Biochemist: The site on this DUF551 domain-containing protein, from a Candidatus Aminicenantes bacterium, mixes greasy side chains with charged ones. How does a small helical binder cover the first without burying the second unpaired?

The target reads: MCWVFYSFIQIGENRGKMMEWISVKDRLPDFEKRLVVAYGHCKNPVIQKRIAGPDEDFIELCEYTRQHGFLRGPFLFSATHWMPLPSPPKE

The 63-residue starting minibinder reads: SEDERAALYLLDLLYENFGNEYVRRAFKEIAERILEKGDAAEEIREMVENVLVVLRIREEAEQ

Co-folded model of the target and the binder:
Amino acid sequence: MCWVFYSFIQIGENRGKMMEWISVKDRLPDFEKRLVVAYGHCKNPVIQKRIAGPDEDFIELCEYTRQHGFLRGPFLFSATHWMPLPSPPKE
Amino acid sequence: SEDERAALYLLDLLYENFGNEYVRRAFKEIAERILEKGDAAEEIREMVENVLVVLRIREEAEQ
């Protein structure tokens, strides 16, 4: 019977590491002081315009803290999505 | 104003060199002057206030 075989396929075969955005509405990082990939914009309009250009969301490397949210260098970052960084390659 | 232009220039430097203490110190000095005078554009005042908050957060974490 092949339906067990189909169940395996529906659960997902690991053809490679799937890189998916995590919505901040679904889940926030459960770690602090480590970099994540964030998608969003600078909270401050002057900073957004100066650093990233016009009013478009962009990808940035940020730290996350529960108290202050997503941070990049000198500014707060308003993220809608994030994902963890990949593990370093093996040598 | 000259101070507003300096703050924007130093913001660019902080973005690329955030760990540099001379850049942080220079930004703080200009930002404090902008806030003391009170004649800068509202958005510039808000920007310098926001960056000063982040600098305080980072410095406390680094101590």

Structural biologist: The structures here are modelled, so every effect on binding is a prediction. At the start, the binder's first and third helices meet a nonpolar surface formed by target V46, I47, I51, P74 and F75. Binder Y15 hydrogen-bonds to target E60 and R72, while binder D12 and R58 form salt bridges with target R50 and E63, respectively.

Biochemist: Does L11F+V53F in the binder strengthen binding?

Structural biologist: Yes, predicted binding strengthens. In helix 1, F11 keeps leucine's contacts with target I47 and P74 and also reaches I51 and F75. In helix 3, F53 meets target H68 and L76, where valine had no steady partner. Both rings plausibly bury more surface, though I cannot divide the credit. This becomes the baseline.

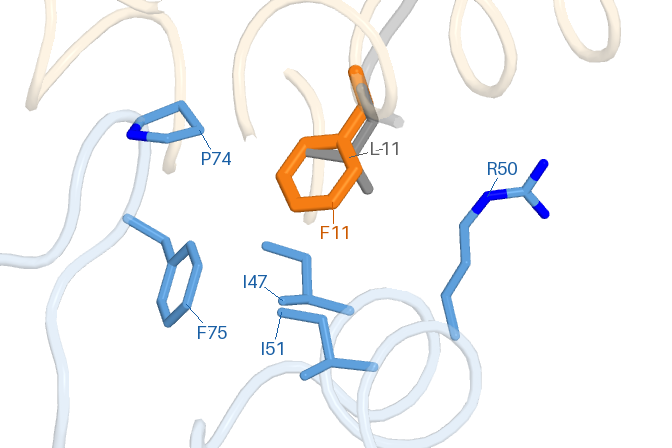
L11F beside target I47, I51, P74 and F75, with the old side chain gray, the new one orange and target residues blue. Each close-up shows one of several predicted models, with close polar atoms joined by dashes; the discussion ignores those that don't recur across predictions.

Biochemist: What is expected of F11W+Y15A+E43D against that baseline?

Structural biologist: Binding is likely much impaired, and no reliable complex emerges. Alanine removes the helix 1 tyrosine's ring and its hydroxyl bond to target E60. Tryptophan may crowd position 11, and aspartate shortens a helix 3 side chain beside target V46. Any could contribute.

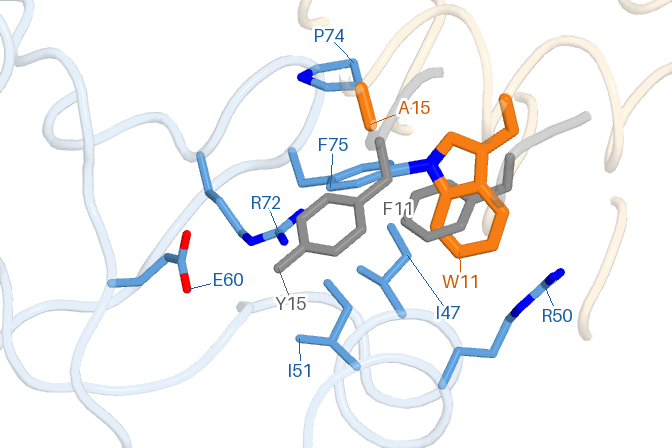
F11W+Y15A with target I47, I51, E60, R72, P74 and F75.

Biochemist: Would Y15A+F53Y+R58E give the target a stronger partner?

Structural biologist: No, a far weaker one by prediction, again without a trustworthy placement. Y15A is the shared suspect, but R58E also replaces helix 3's salt bridge to target E63 with likely repulsion, and F53Y adds a hydroxyl to the ring that met target H68 and L76.

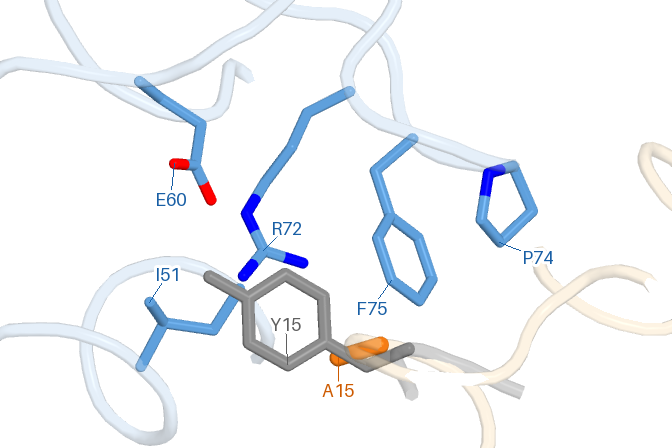
Y15A with target I51, E60, R72, P74 and F75.

Biochemist: Does Y9R tighten the association?

Structural biologist: Yes, modelled binding improves, and R9 is carried forward. The contacts hardly explain it: this helix 1 tyrosine had no steady partner, arginine only grazes target R50, and binder V51 loses its contact with target P74. An effect on the binder's own helix or overall charge is conceivable.

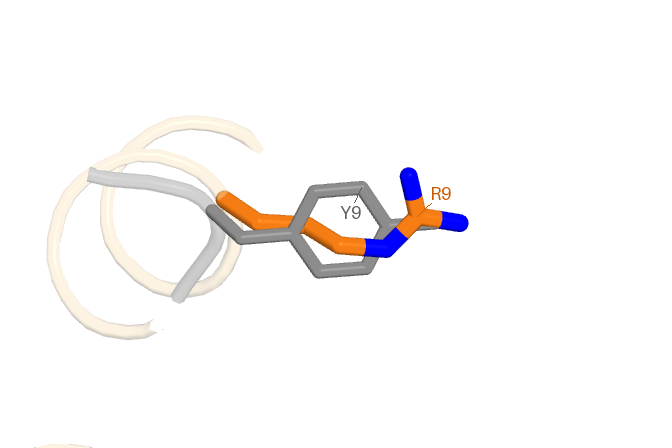
Y9R, with no target residue close enough to be drawn.

Biochemist: How should L8E+F18L compare with the baseline?

Structural biologist: Likely far worse, with no dependable binding arrangement. L8 in helix 1 lay against target R50, and F18, in the following loop, covered target G73 and P74. Glutamate might seem suited to arginine, but it sacrifices nonpolar surface. The two effects cannot be separated.

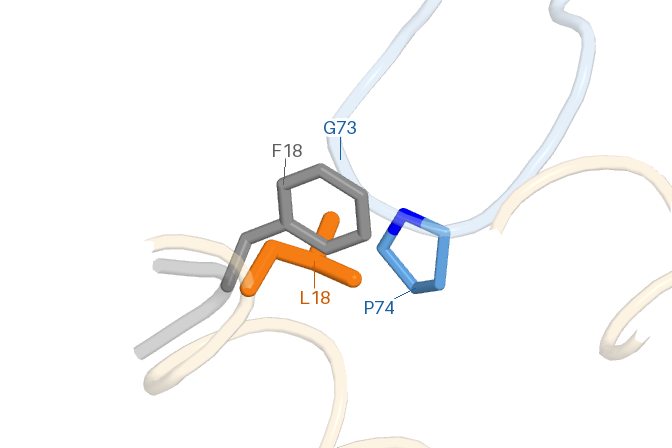
F18L with target G73 and P74, the variant laid onto the earlier design's pose.

Biochemist: Does L14V make a stronger partner?

Structural biologist: No, a much weaker one is predicted. Either side chain touches target P74 from helix 1, and binder Y15 and V51 even gain contacts with that proline, so lost contacts are no explanation. Valine is shorter, branches next to the backbone and favors helices less, which may spoil the fit.

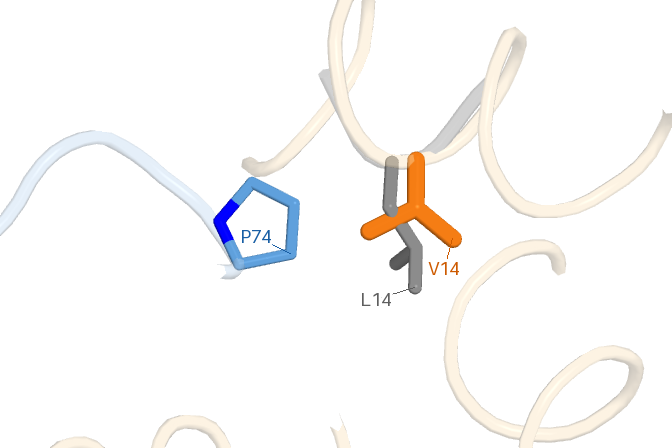
L14V beside target P74.

Biochemist: Does Y15W+E43D+F53M strengthen binding?

Structural biologist: No, computed binding falls sharply. W15 keeps the backbone hydrogen bond to target R72 and reaches C42 and F58, but loses the bond to E60. M53 gives up target L76 and only brushes H68, while D43 still meets target V46. I suspect the extra ring surface cannot replace tyrosine's hydroxyl, though the methionine may also cost something.

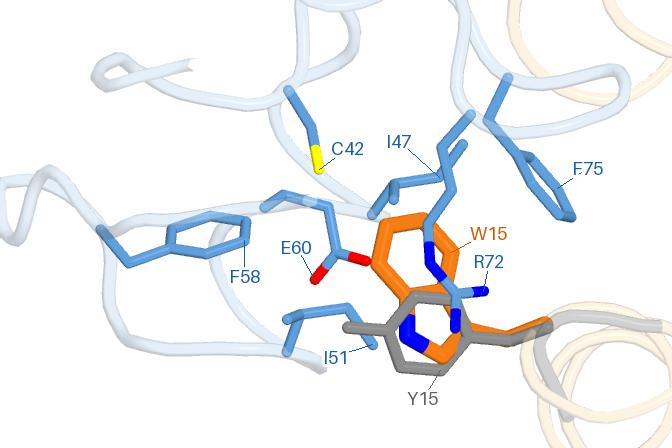
Y15W with target C42, I51, F58, E60, R72 and F75.

Biochemist: What is the expectation for L8F+N50E?

Structural biologist: Likely improved, making this the baseline. F8 adds target V46 to the existing R50 contact. In helix 3, N50 only skimmed target N44 and P74, whereas E50 rests against target L76 and hydrogen-bonds to its backbone. The longer carboxylate side chain probably suits an exposed backbone NH, though either substitution could drive the gain.

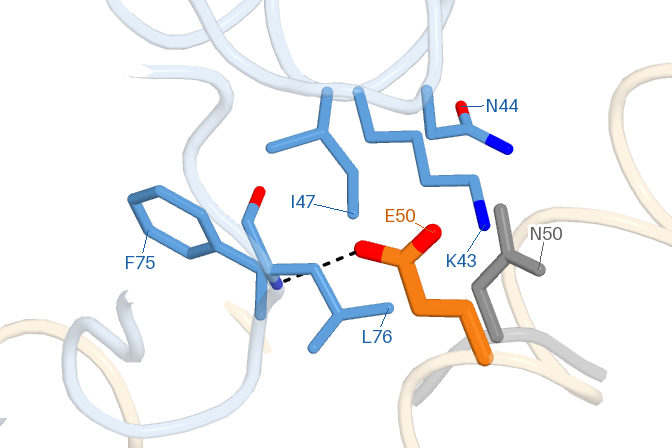
N50E with target K43, N44, I47, F75 and L76.

Biochemist: Would the target find a stronger partner in F18H+V51Y+R58L?

Structural biologist: No, the prediction is for a far weaker one. L58 touches target P74 but forfeits arginine's salt bridge to E63 and hydrogen bond to the G73 backbone. H18 keeps the loop's contacts. Y51, in helix 3, presses onto target P74 and F75, while binder F11 loses P74. Lost polar pairing and crowding are both plausible.

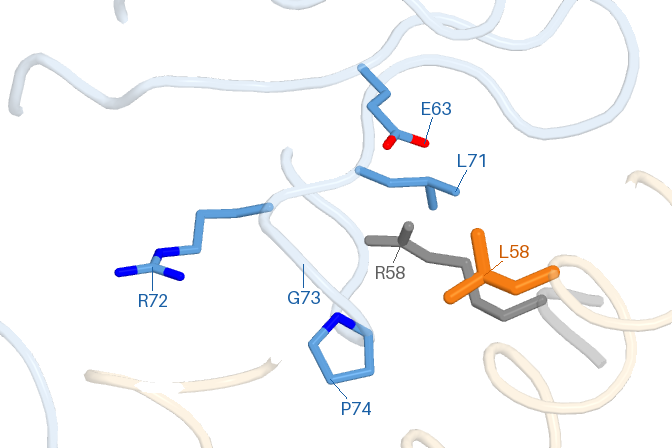
R58L with target E63, L71, G73 and P74.

Biochemist: Is binding stronger with F11V+E43K?

Structural biologist: No, it is predicted to weaken greatly. Phenylalanine spanned target I47, I51, P74 and F75, and valine retains only F75. K43 still lies against target V46. An underfilled hydrophobic core seems the likelier cause, although the charge reversal may matter too.

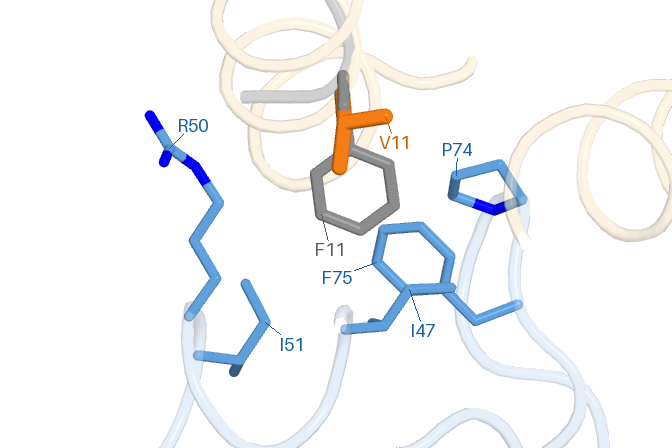
F11V with target I47, I51, P74 and F75.

Biochemist: Where should L14I+E46Q stand relative to the baseline?

Structural biologist: Likely impaired. I14 still meets target P74, but binder F18 loses that proline. Position 46, in helix 3, only grazes target N44 either way. Isoleucine shares valine's branching near the backbone, so shape at position 14 may matter beyond greasiness.

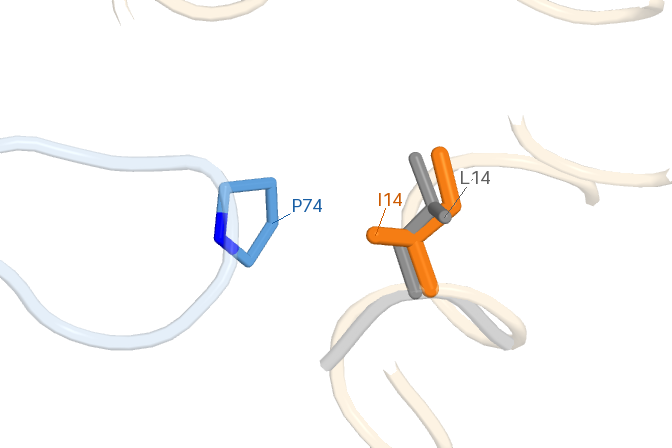
L14I beside target P74.

Biochemist: Does F53W+I57T+R58N offer a stronger partner?

Structural biologist: No, a much weaker one in the models. W53 stays on target H68, and T57 trades isoleucine's nonpolar contact there for a hydrogen bond. N58, however, loses the bonds to target E63 and G73, and binder E50 lets go of target L76. Asparagine probably lacks both the reach and the charge needed at this end of helix 3.

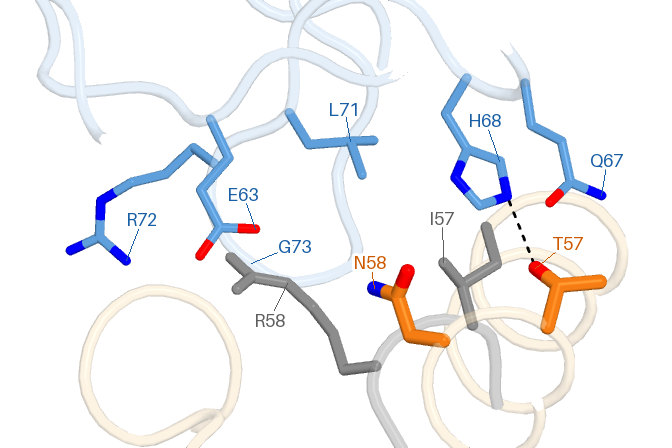
I57T+R58N with target E63, H68, L71 and G73.

Biochemist: Does V51L+I57V improve binding?

Structural biologist: No, predicted binding drops steeply. V57 still touches target H68. L51 turns valine's glancing contacts into firm ones with target I47 and P74 and adds F75, yet binder F11 loses P74, as it did alongside Y51. Bulk here may compete with helix 1 for the same patch.

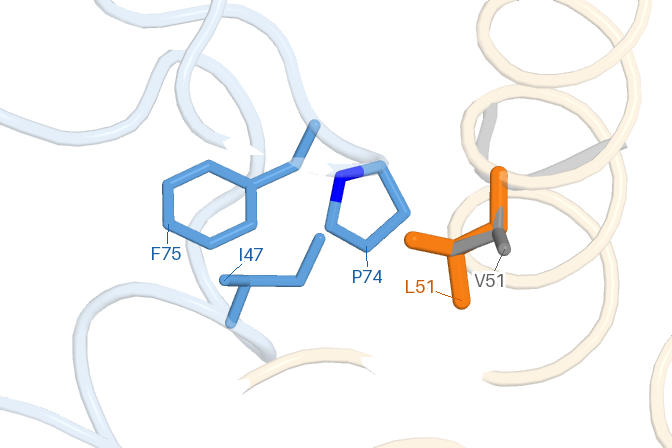
V51L with target I47, P74 and F75.

Biochemist: What is the expected outcome of F8L+F18V+E46D?

Structural biologist: Likely improved, and it becomes the baseline. The contacts say little about why. L8 keeps target R50 but gives up V46, V18 covers target G73 and P74 as phenylalanine did, and D46 still only skims target N44. Evidently a ring is dispensable at both 8 and 18.

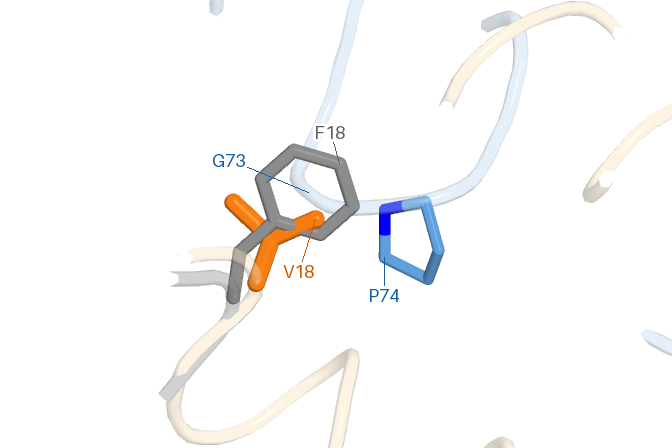
F18V beside target G73 and P74.

Biochemist: Would L14H+E50L be a stronger partner?

Structural biologist: No, it is predicted to be far weaker, and its position on the target is unresolved. Histidine puts a polar ring where leucine met target P74, and L50 has no side-chain group to hydrogen-bond with the target's L76 backbone. Either mismatch might suffice.

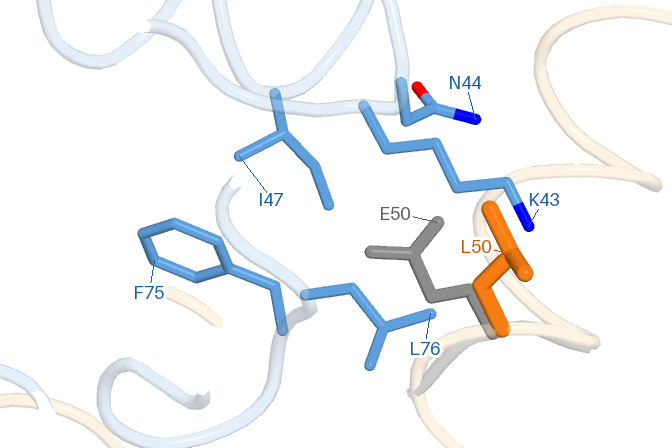
E50L with target N44, F75 and L76, the variant laid onto the earlier design's pose.

Biochemist: Does E43T+M47S strengthen binding?

Structural biologist: No, modelled binding weakens greatly. In helix 3, M47 lay against target N44 and I47. Serine hydrogen-bonds to N44 but abandons I47, and T43 scarcely reaches target V46. One hydrogen bond probably cannot repay that lost nonpolar cover.

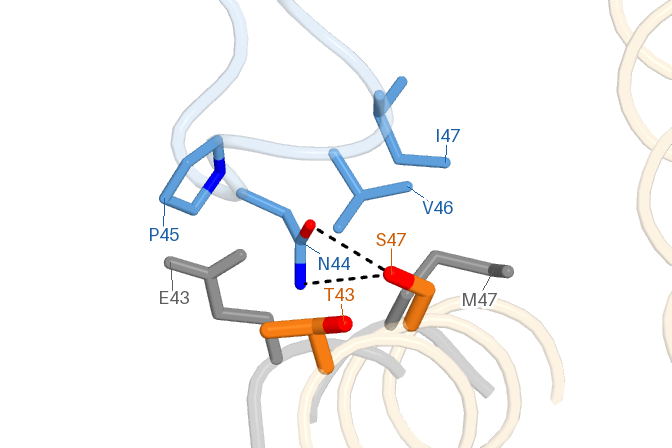
E43T+M47S with target N44, P45, V46 and I47.

Biochemist: How is E29K+V51T expected to fare?

Structural biologist: Likely much worse. Position 29, in helix 2, has no steady target contact before or after. T51 sits closer to target P74 than valine did, while binder F11 loses target I47 and P74, and binder L8 loses target R50. A hydroxyl may be unwelcome in this greasy spot, though K29 could act through the fold.

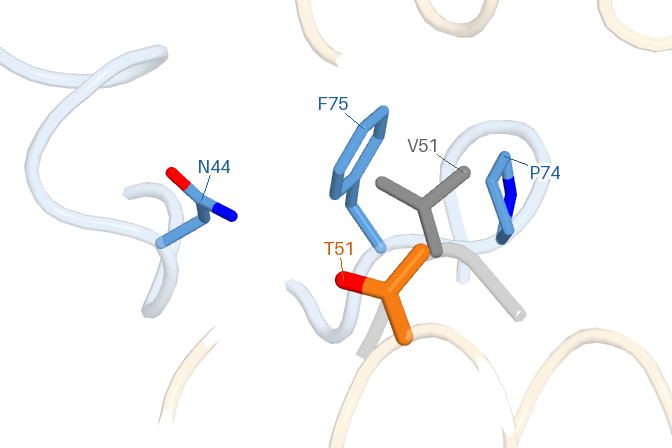
V51T with target N44, P74 and F75.

Biochemist: Does E43Y+V54A give the target a stronger partner?

Structural biologist: No, a far weaker one is expected. Y43 meets target V46 just as glutamate did. In helix 3, V54 touched target P74, F75 and L76, and alanine no longer reaches L76. It may leave a cavity, but the tyrosine could share the blame.

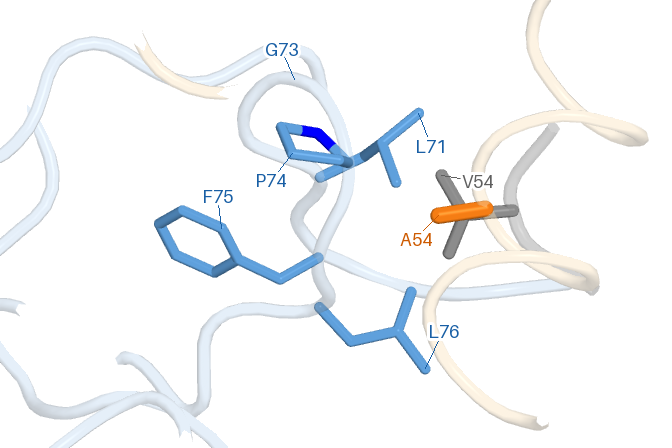
V54A with target P74, F75 and L76.

Biochemist: Which design comes out best overall?

Structural biologist: The one carrying Y9R+L11F+F18V+E46D+N50E+V53F, with position 8 back to leucine. It is predicted to bind far better than the start, with a confidently modelled interface.

Its sequence is: SEDERAALRLFDLLYENVGNEYVRRAFKEIAERILEKGDAAEEIRDMVEEVLFVLRIREEAEQ

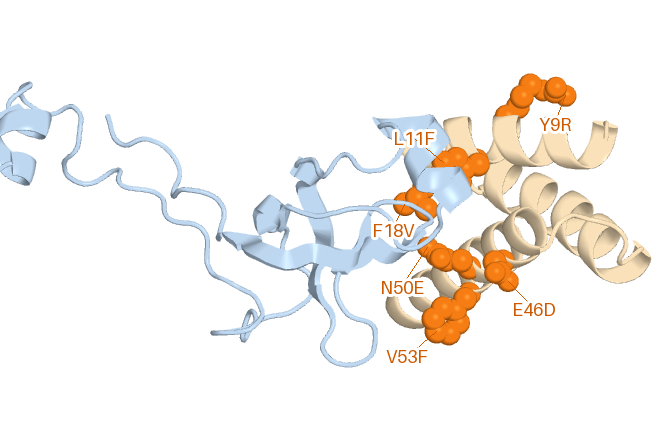
The whole final complex, with the target pale blue, the binder pale orange and side chains that differ from the start as orange spheres.

Biochemist: So what does this target want from a binder?

Structural biologist: The predictions favor a closely fitted nonpolar center ringed by specific polar partners. Binder F11 spans target I47, I51, P74 and F75, supported by L14, M47 and V54, while binder F53 and I57 cover target H68. Around them, the models favor tyrosine at 15 for target E60 and R72, glutamate at 50 for the target's L76 backbone, and arginine at 58 for target E63 and G73. Binder D12 pairs with target R50, and R9 helps for unclear reasons.

They disfavor branching near the backbone at 14, larger or polar residues at 51, shrinking 11, 47 or 54, and removing those polar partners. Most of this is inferred from combined substitutions, since only Y9R and L14V appear alone. Extra contacts are no guarantee either: several designs predicted to be weaker gain some while binder F11 slips off target P74.